Engineer: The target is the bacterial ribonuclease VapC. Its site is a largely helical surface that mixes nonpolar and charged side chains.

The target sequence: MRLLLDSVVLIDHFNGLAAATRFLEGAQGEAAISVVTRAEVLTGFDRRAARKAAQLLDCFPTLAIDQAIADAAAELRREHGWKLPDAFQAAIAQHHGLKLVTRNRRDFPPERHDFVLIPYRA

The starting minibinder, 68 residues long: MTYREKFELAAKKYLKEPKTEKEKRKNKYAIYLYDQLLDQSDEEGQRKYFLRFIRFLKKNGYDTSELD

Predicted complex (target, then binder):
């Protein structure tokens, strides 16, 4: 397992961006999501559509947040000024030795953060 | 042949009993695509999920040359 998918990748897929769909097709067996990604994706749907969206999310292992990850996220937020959901994604990725897959170059420039992978241009 | 029948034949040919966790996750995604195909009300929608399955097979190292 090499990849942690940020919410934007799943959201792009559900919005019909072909590049996101193609990325997900190649990521099967290589990628996980976090509880942060799961929540952010599901909250964008009504309950019926959320059940359908969850079927795709269930194809990925879902990584939890424990105290060690929470403490690491607090330090990352203090150091980088990231919003807390982003700090959790970074903390989870680094805790598990995964690449965080996101197109958010503003908060996660890959030049400054070696755990970041940019999957496609939007 | 329908896209459902094409999917079923490709799955039988290429998807074997998984032995690793990685293979189990890949098969779970293939099952998800099949379930989405079955939910489609028209041939265009069924074709969409069949083509996603073929791309998934190619990206995951299966030899799909005879499906071209």
């Amino acid at each position: 397992m090499r990849l942690l998918l940020d919410s934007v990748v799943l959201i792009d897929h559900f919005n019909g961006l072909a590049a996101a769909t193609r990325f997900l097709e190649g990521a099967q067996g290589e990628a996980a999501i976090s509880v942060v990604t799961r929540a952010e994706v599901l909250t964008g749907f009504d309950r019926r559509a959320a059940r359908k969206a969850a079927q795709l999310l269930d194809c990925f292992p879902t990584l939890a947040i424990d105290q060690a990850i929470a403490d690491a996220a607090a330090e990352l937020r203090r150091e980088h000024g990231w919003k807390l959901p982003d700090a959790f994604q970074a903390a989870i990725a680094q805790h598990h030795g995964l690449k965080l897959v996101t197109r958010n170059r503003r908060d996660f420039p890959p030049e400054r953060h070696d755990f970041v992978l940019i999957p496609y241009r939007a | 042949m329908t896209y459902r029948e094409k999917f079923e034949l490709a799955a039988k040919k290429y998807l074997k009993e998984p032995k690793t966790e990685k293979e189990k996750r890949k098969n779970k995604y293939a099952i998800y695509l099949y379930d989405q195909l079955l939910d489609q009300s028209d041939e265009e929608g069924q074709r969409k999920y069949f083509l996603r399955f073929i791309r998934f097979l190619k990206k995951n190292g299966y030899d799909t040359s005879e499906l071209d």

Analyst: All structures and outcomes here are computed, with no experiment to confirm them. Initially, the binder's helix 2 lies against target Q28, L56 and C59, while helix 3 reaches target T21 and E25.

Engineer: The first round swaps R25A and A30G in binder helix 2. R25 rests on target P61; A30 has no lasting contact. Is the prediction stronger binding, weaker binding or no change?

Analyst: Stronger, making this the best design so far. The binder repositions: its A25 grazes target Q28, its K22 leaves target G29 and E30, and its Y29 settles against target L24, hydrogen-bonding to that backbone. Smaller side chains may let the helix sit differently, though neither swap can be credited alone.

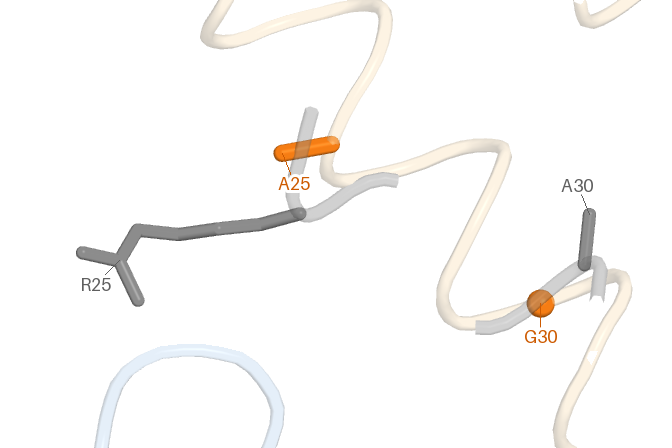
R25A and A30G, with the old binder overlaid on the new pose, old side chains gray and new ones orange; target residues, otherwise blue, are too distant to draw. Dashes in these pictures mark polar contacts in a single prediction; the discussion ignores those that don't recur across predictions.

Engineer: Next come L33I in helix 2 and K59N in helix 3. L33 touches target H13, L24, E25 and L56, with a backbone hydrogen bond to H13; K59 now lacks a steady partner. Is the interaction likely to be reinforced?

Analyst: Yes, it is predicted to be, and both swaps join the best design so far. Binder I33 keeps those contacts except L56, and N59 stays unengaged. Isoleucine's shape may fit better, but the contacts don't explain the gain.

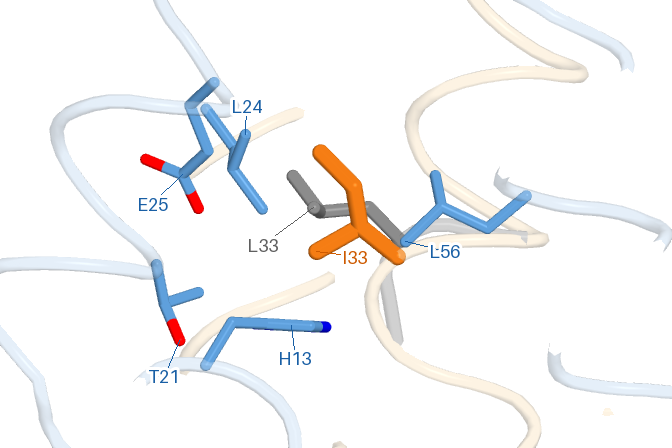
L33I beside target H13, T21, L24, E25 and L56.

Engineer: Do I33W and D35E, both in helix 2, tend to improve or spoil binding? I33 sits against target H13, L24 and E25; D35 forms a salt bridge with target K52.

Analyst: They spoil predicted binding badly, and the binder cannot be placed reliably. Tryptophan may be too bulky here, although the longer glutamate could also contribute.

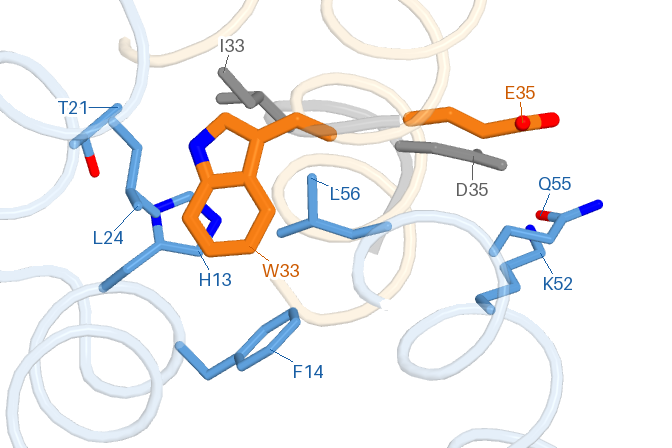
I33W and D35E on the earlier pose, near target H13, L24, K52 and L56.

Engineer: Sort I33L with R52Q: stronger, weaker or unchanged? I33 has those same partners, and R52, in helix 3, just brushes target A18 and E25.

Analyst: Much weaker, as modelled. The binder shifts, its L33 loses steady contact, its Q52 skims target T21 and E25, and its Y29 loses the bond to target L24. Leucine made contacts here earlier, which casts suspicion on R52Q without isolating it.

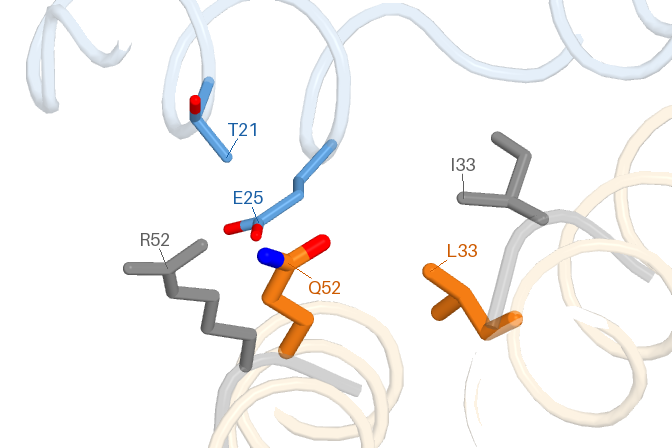
I33L and R52Q near target T21 and E25, with the old binder overlaid on the new pose.

Engineer: Are K26V and I31D, in helix 2, likely to reinforce the interaction? K26 leans on target Q28; I31 has no regular target partner.

Analyst: No, they are expected to undermine it severely. Binder V26 hardly reaches Q28, D31 stays off the target, and a shift costs the backbone hydrogen bonds with target L24 and Q28. Valine and aspartate both favor helices less than the residues they replace, so helix 2 may be unsettled.

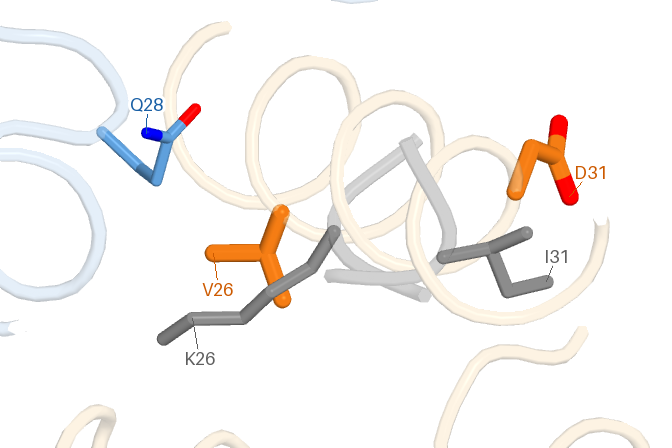
K26V and I31D with target Q28.

Engineer: Would Y34F with R52K improve or spoil binding? Y34, in helix 2, contacts target T21 and E25 and hydrogen-bonds to E25; R52 lightly touches target A18 and E25.

Analyst: The pair is predicted to spoil it greatly, leaving no trustworthy placement. Phenylalanine lacks tyrosine's hydroxyl, so losing the E25 bond is a plausible cause, though R52K may share the blame.

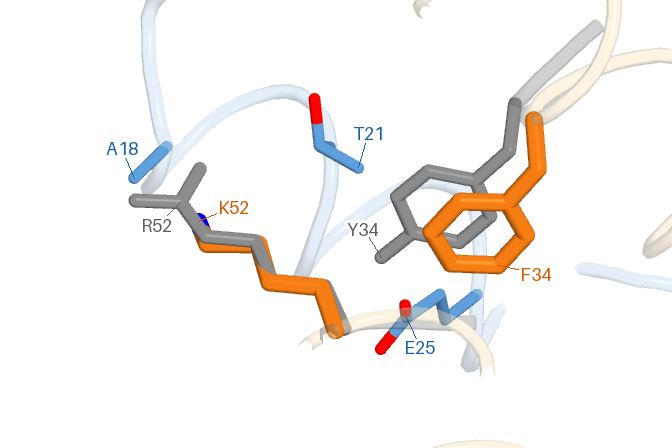
Y34F and R52K on the earlier pose, near target A18, T21 and E25.

Engineer: Which bin fits Y32N with Q40W: stronger, weaker or no change? In helix 2, Y32 covers target Q55, L56 and C59, and Q40 hydrogen-bonds to the backbone of target F14.

Analyst: Far weaker in the prediction, with the binder's position uncertain. Small, polar asparagine probably covers that patch poorly, and tryptophan may not reproduce glutamine's bond.

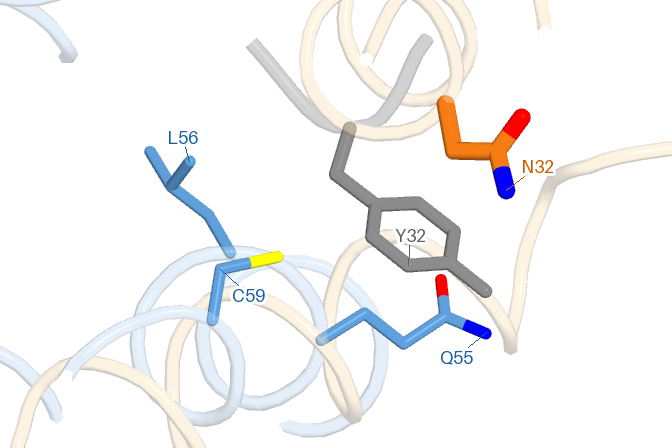
Y32N on the earlier pose, beside target Q55, L56 and C59.

Engineer: Is the interaction likely to gain from L37Y and F56V? L37, in helix 2, nestles against target H13 and F14; F56, in helix 3, meets target E25.

Analyst: No, computed binding falls sharply, and no dependable arrangement emerges. Tyrosine could crowd H13 and F14, while valine could fall short of E25.

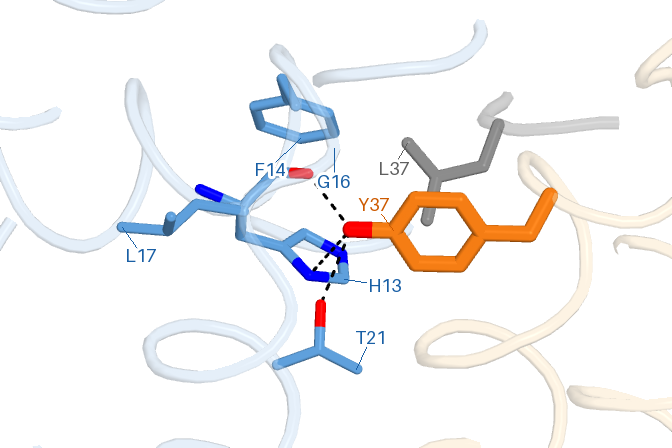
L37Y among target H13, F14, G16, L17 and T21.

Engineer: Does Y34F help or harm when paired with R52E? Again, Y34 bonds to target E25, and R52 grazes target A18 and E25.

Analyst: It harms predicted binding heavily, with no credible pose. The hydroxyl is missing again, and the new glutamate may repel E25. Both Y34F variants also alter binder position 52, so the causes remain entangled.

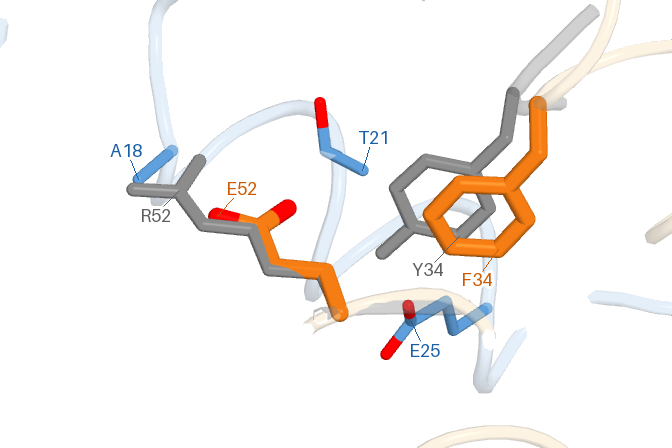
Y34F and R52E on the earlier pose, near target A18, T21 and E25.

Engineer: Classify Y32M with Q36Y: stronger, weaker or unchanged? Y32 lies on target Q55, L56 and C59; Q36, a helical turn along, touches target F14, A49 and K52.

Analyst: Predicted binding is about unchanged, so the best design so far keeps Y32 and Q36. M32 retains tyrosine's partners, suggesting that nonpolar bulk can serve without a ring. Y36 meets target F14 and F45, but the hydrogen bonds from binder A25 and Q40 disappear. Gains and losses may cancel.

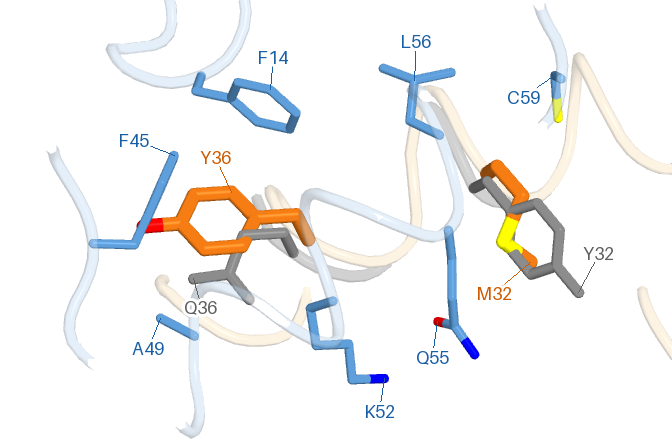
Q36Y and Y32M with target F14, F45, A49, K52, Q55, L56 and C59.

Engineer: Are P18I and K26R likely to reinforce binding? P18 is in a binder loop, without steady target contact; K26 rests against target Q28.

Analyst: No, they are predicted to undermine it greatly, and the pose is unresolved. Proline may shape the approach to helix 2, or arginine may fit poorly, but the contacts cannot say.

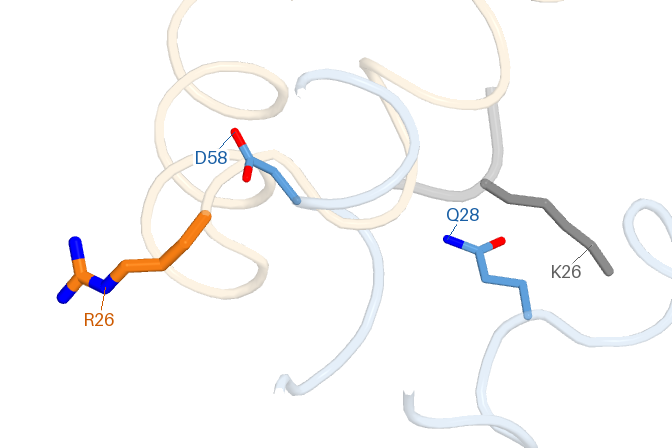
K26R on the earlier pose, near target Q28 and D58.

Engineer: Do A25N and Y49N tend to improve or spoil things? A25 makes a backbone hydrogen bond with target Q28; Y49, in helix 3, scarcely reaches target G16.

Analyst: They spoil modelled binding by a wide margin. Binder N25 keeps the bond, N49 has no lasting contact, and Q36 leaves target K52. Such modest changes don't explain so large a drop.

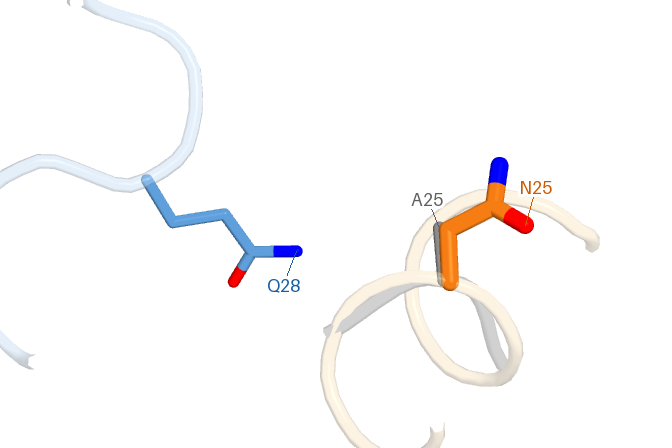
A25N beside target Q28.

Engineer: Stronger, weaker or no change for K26L with Y34V? K26 touches target Q28, and Y34 engages target T21 and E25.

Analyst: Much weaker, by prediction. Binder L26 only grazes Q28, V34 disengages, and the pose moves, losing the backbone hydrogen bonds with target L24 and Q28. Valine probably lacks the reach, as well as the hydroxyl, to replace tyrosine, though K26L may matter too.

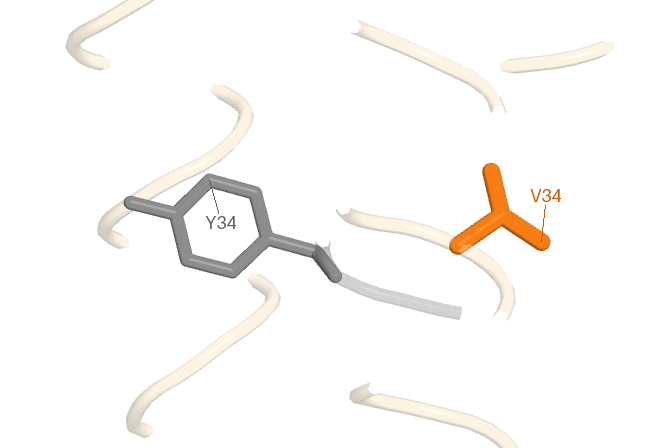
Y34V, with the old binder overlaid on the new pose and no target residue near enough to draw.

Engineer: Would Y29H and Y34L reinforce the interaction? Y29, in helix 2, sits among target L24, E25, Q28, L56, C59 and F60, bonding to L24's backbone. Y34 meets target T21 and E25.

Analyst: No, expected binding is far poorer, with no reliable placement. Smaller, more polar histidine may underfill Y29's space, and leucine's side chain cannot hydrogen-bond to E25.

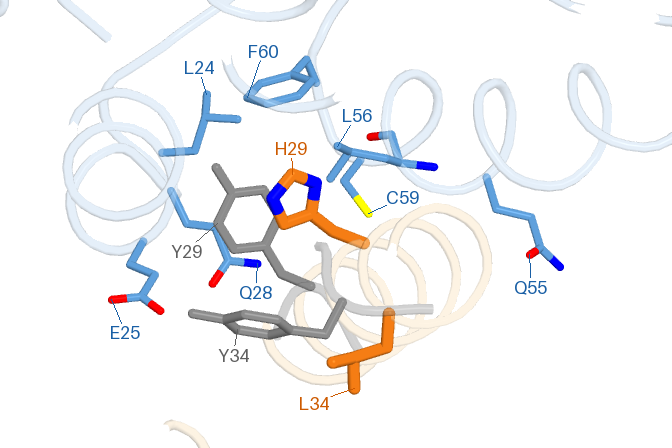
Y29H and Y34L on the earlier pose, with target L24, E25, Q28, L56, C59 and F60.

Engineer: Do R4Y and Y34I improve or spoil binding? R4, in helix 1, lies near the similarly charged target K52; Y34 contacts target T21 and E25.

Analyst: They are predicted to spoil it severely, leaving the pose in doubt. Any relief from charge repulsion may be outweighed by losing Y34's contacts, but R4Y's own effect is unknown.

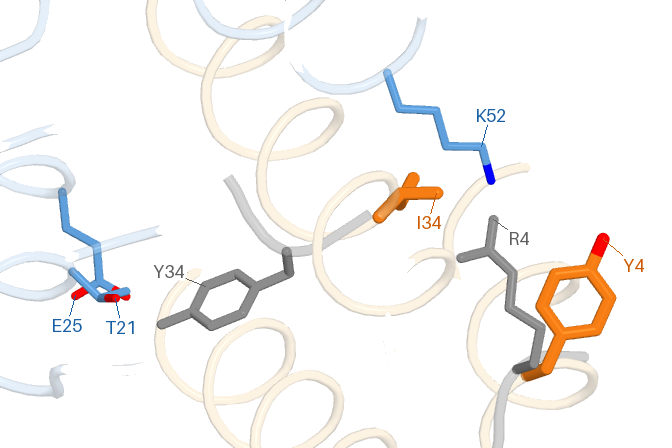
Y34I and R4Y on the earlier pose, near target T21, E25 and K52.

Engineer: Where do Y29W and L37N fall: stronger, weaker or unchanged? Y29 occupies the patch around target L24, L56 and F60; L37 touches target H13 and F14.

Analyst: Far weaker, as computed, without a convincing pose. Tryptophan may be too large to preserve tyrosine's fit and hydrogen bond, while asparagine gives up leucine's nonpolar surface.

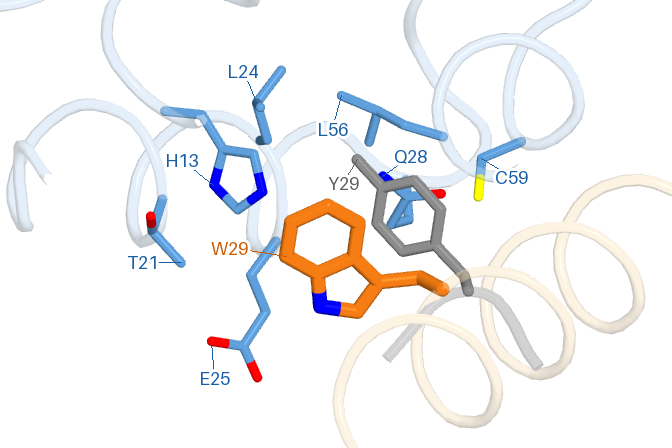
Y29W among target H13, T21, L24, E25, Q28, L56 and C59.

Engineer: Which design is best overall?

Analyst: The one from the second round, carrying R25A, A30G, L33I and K59N. Its predicted binding is far better than the start's, and its interface is modelled with confidence.

Its sequence: MTYREKFELAAKKYLKEPKTEKEKAKNKYGIYIYDQLLDQSDEEGQRKYFLRFIRFLKNNGYDTSELD

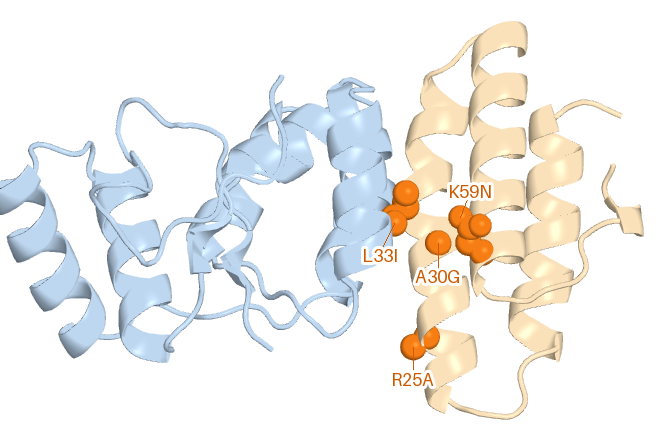
The whole final complex, with the target pale blue, the binder pale orange and side chains that differ from the start as orange spheres.

Engineer: What does this target want from a binder?

Analyst: The predictions favor an interface carried by helix 2, though paired swaps make individual preferences tentative. Binder Y29 combines nonpolar packing with a bond to target L24's backbone, and Y34 offers a hydroxyl to target E25. Medium-sized nonpolar residues, I33 and L37, cover target H13, F14 and L24. Binder position 32 suits tyrosine, or possibly methionine, against target L56 and C59.

Around that core, the favored design has small residues at 25 and 30, K26 against target Q28, acidic D35 and D39 paired with target K52, and Q36 and Q40 beside target F14. The predictions argue against large aromatics at 33 or 37, small polar residues at 32 or 37, and replacing Y29 or Y34. They also favor keeping binder K26 and R52, since every variant changing either fares far worse.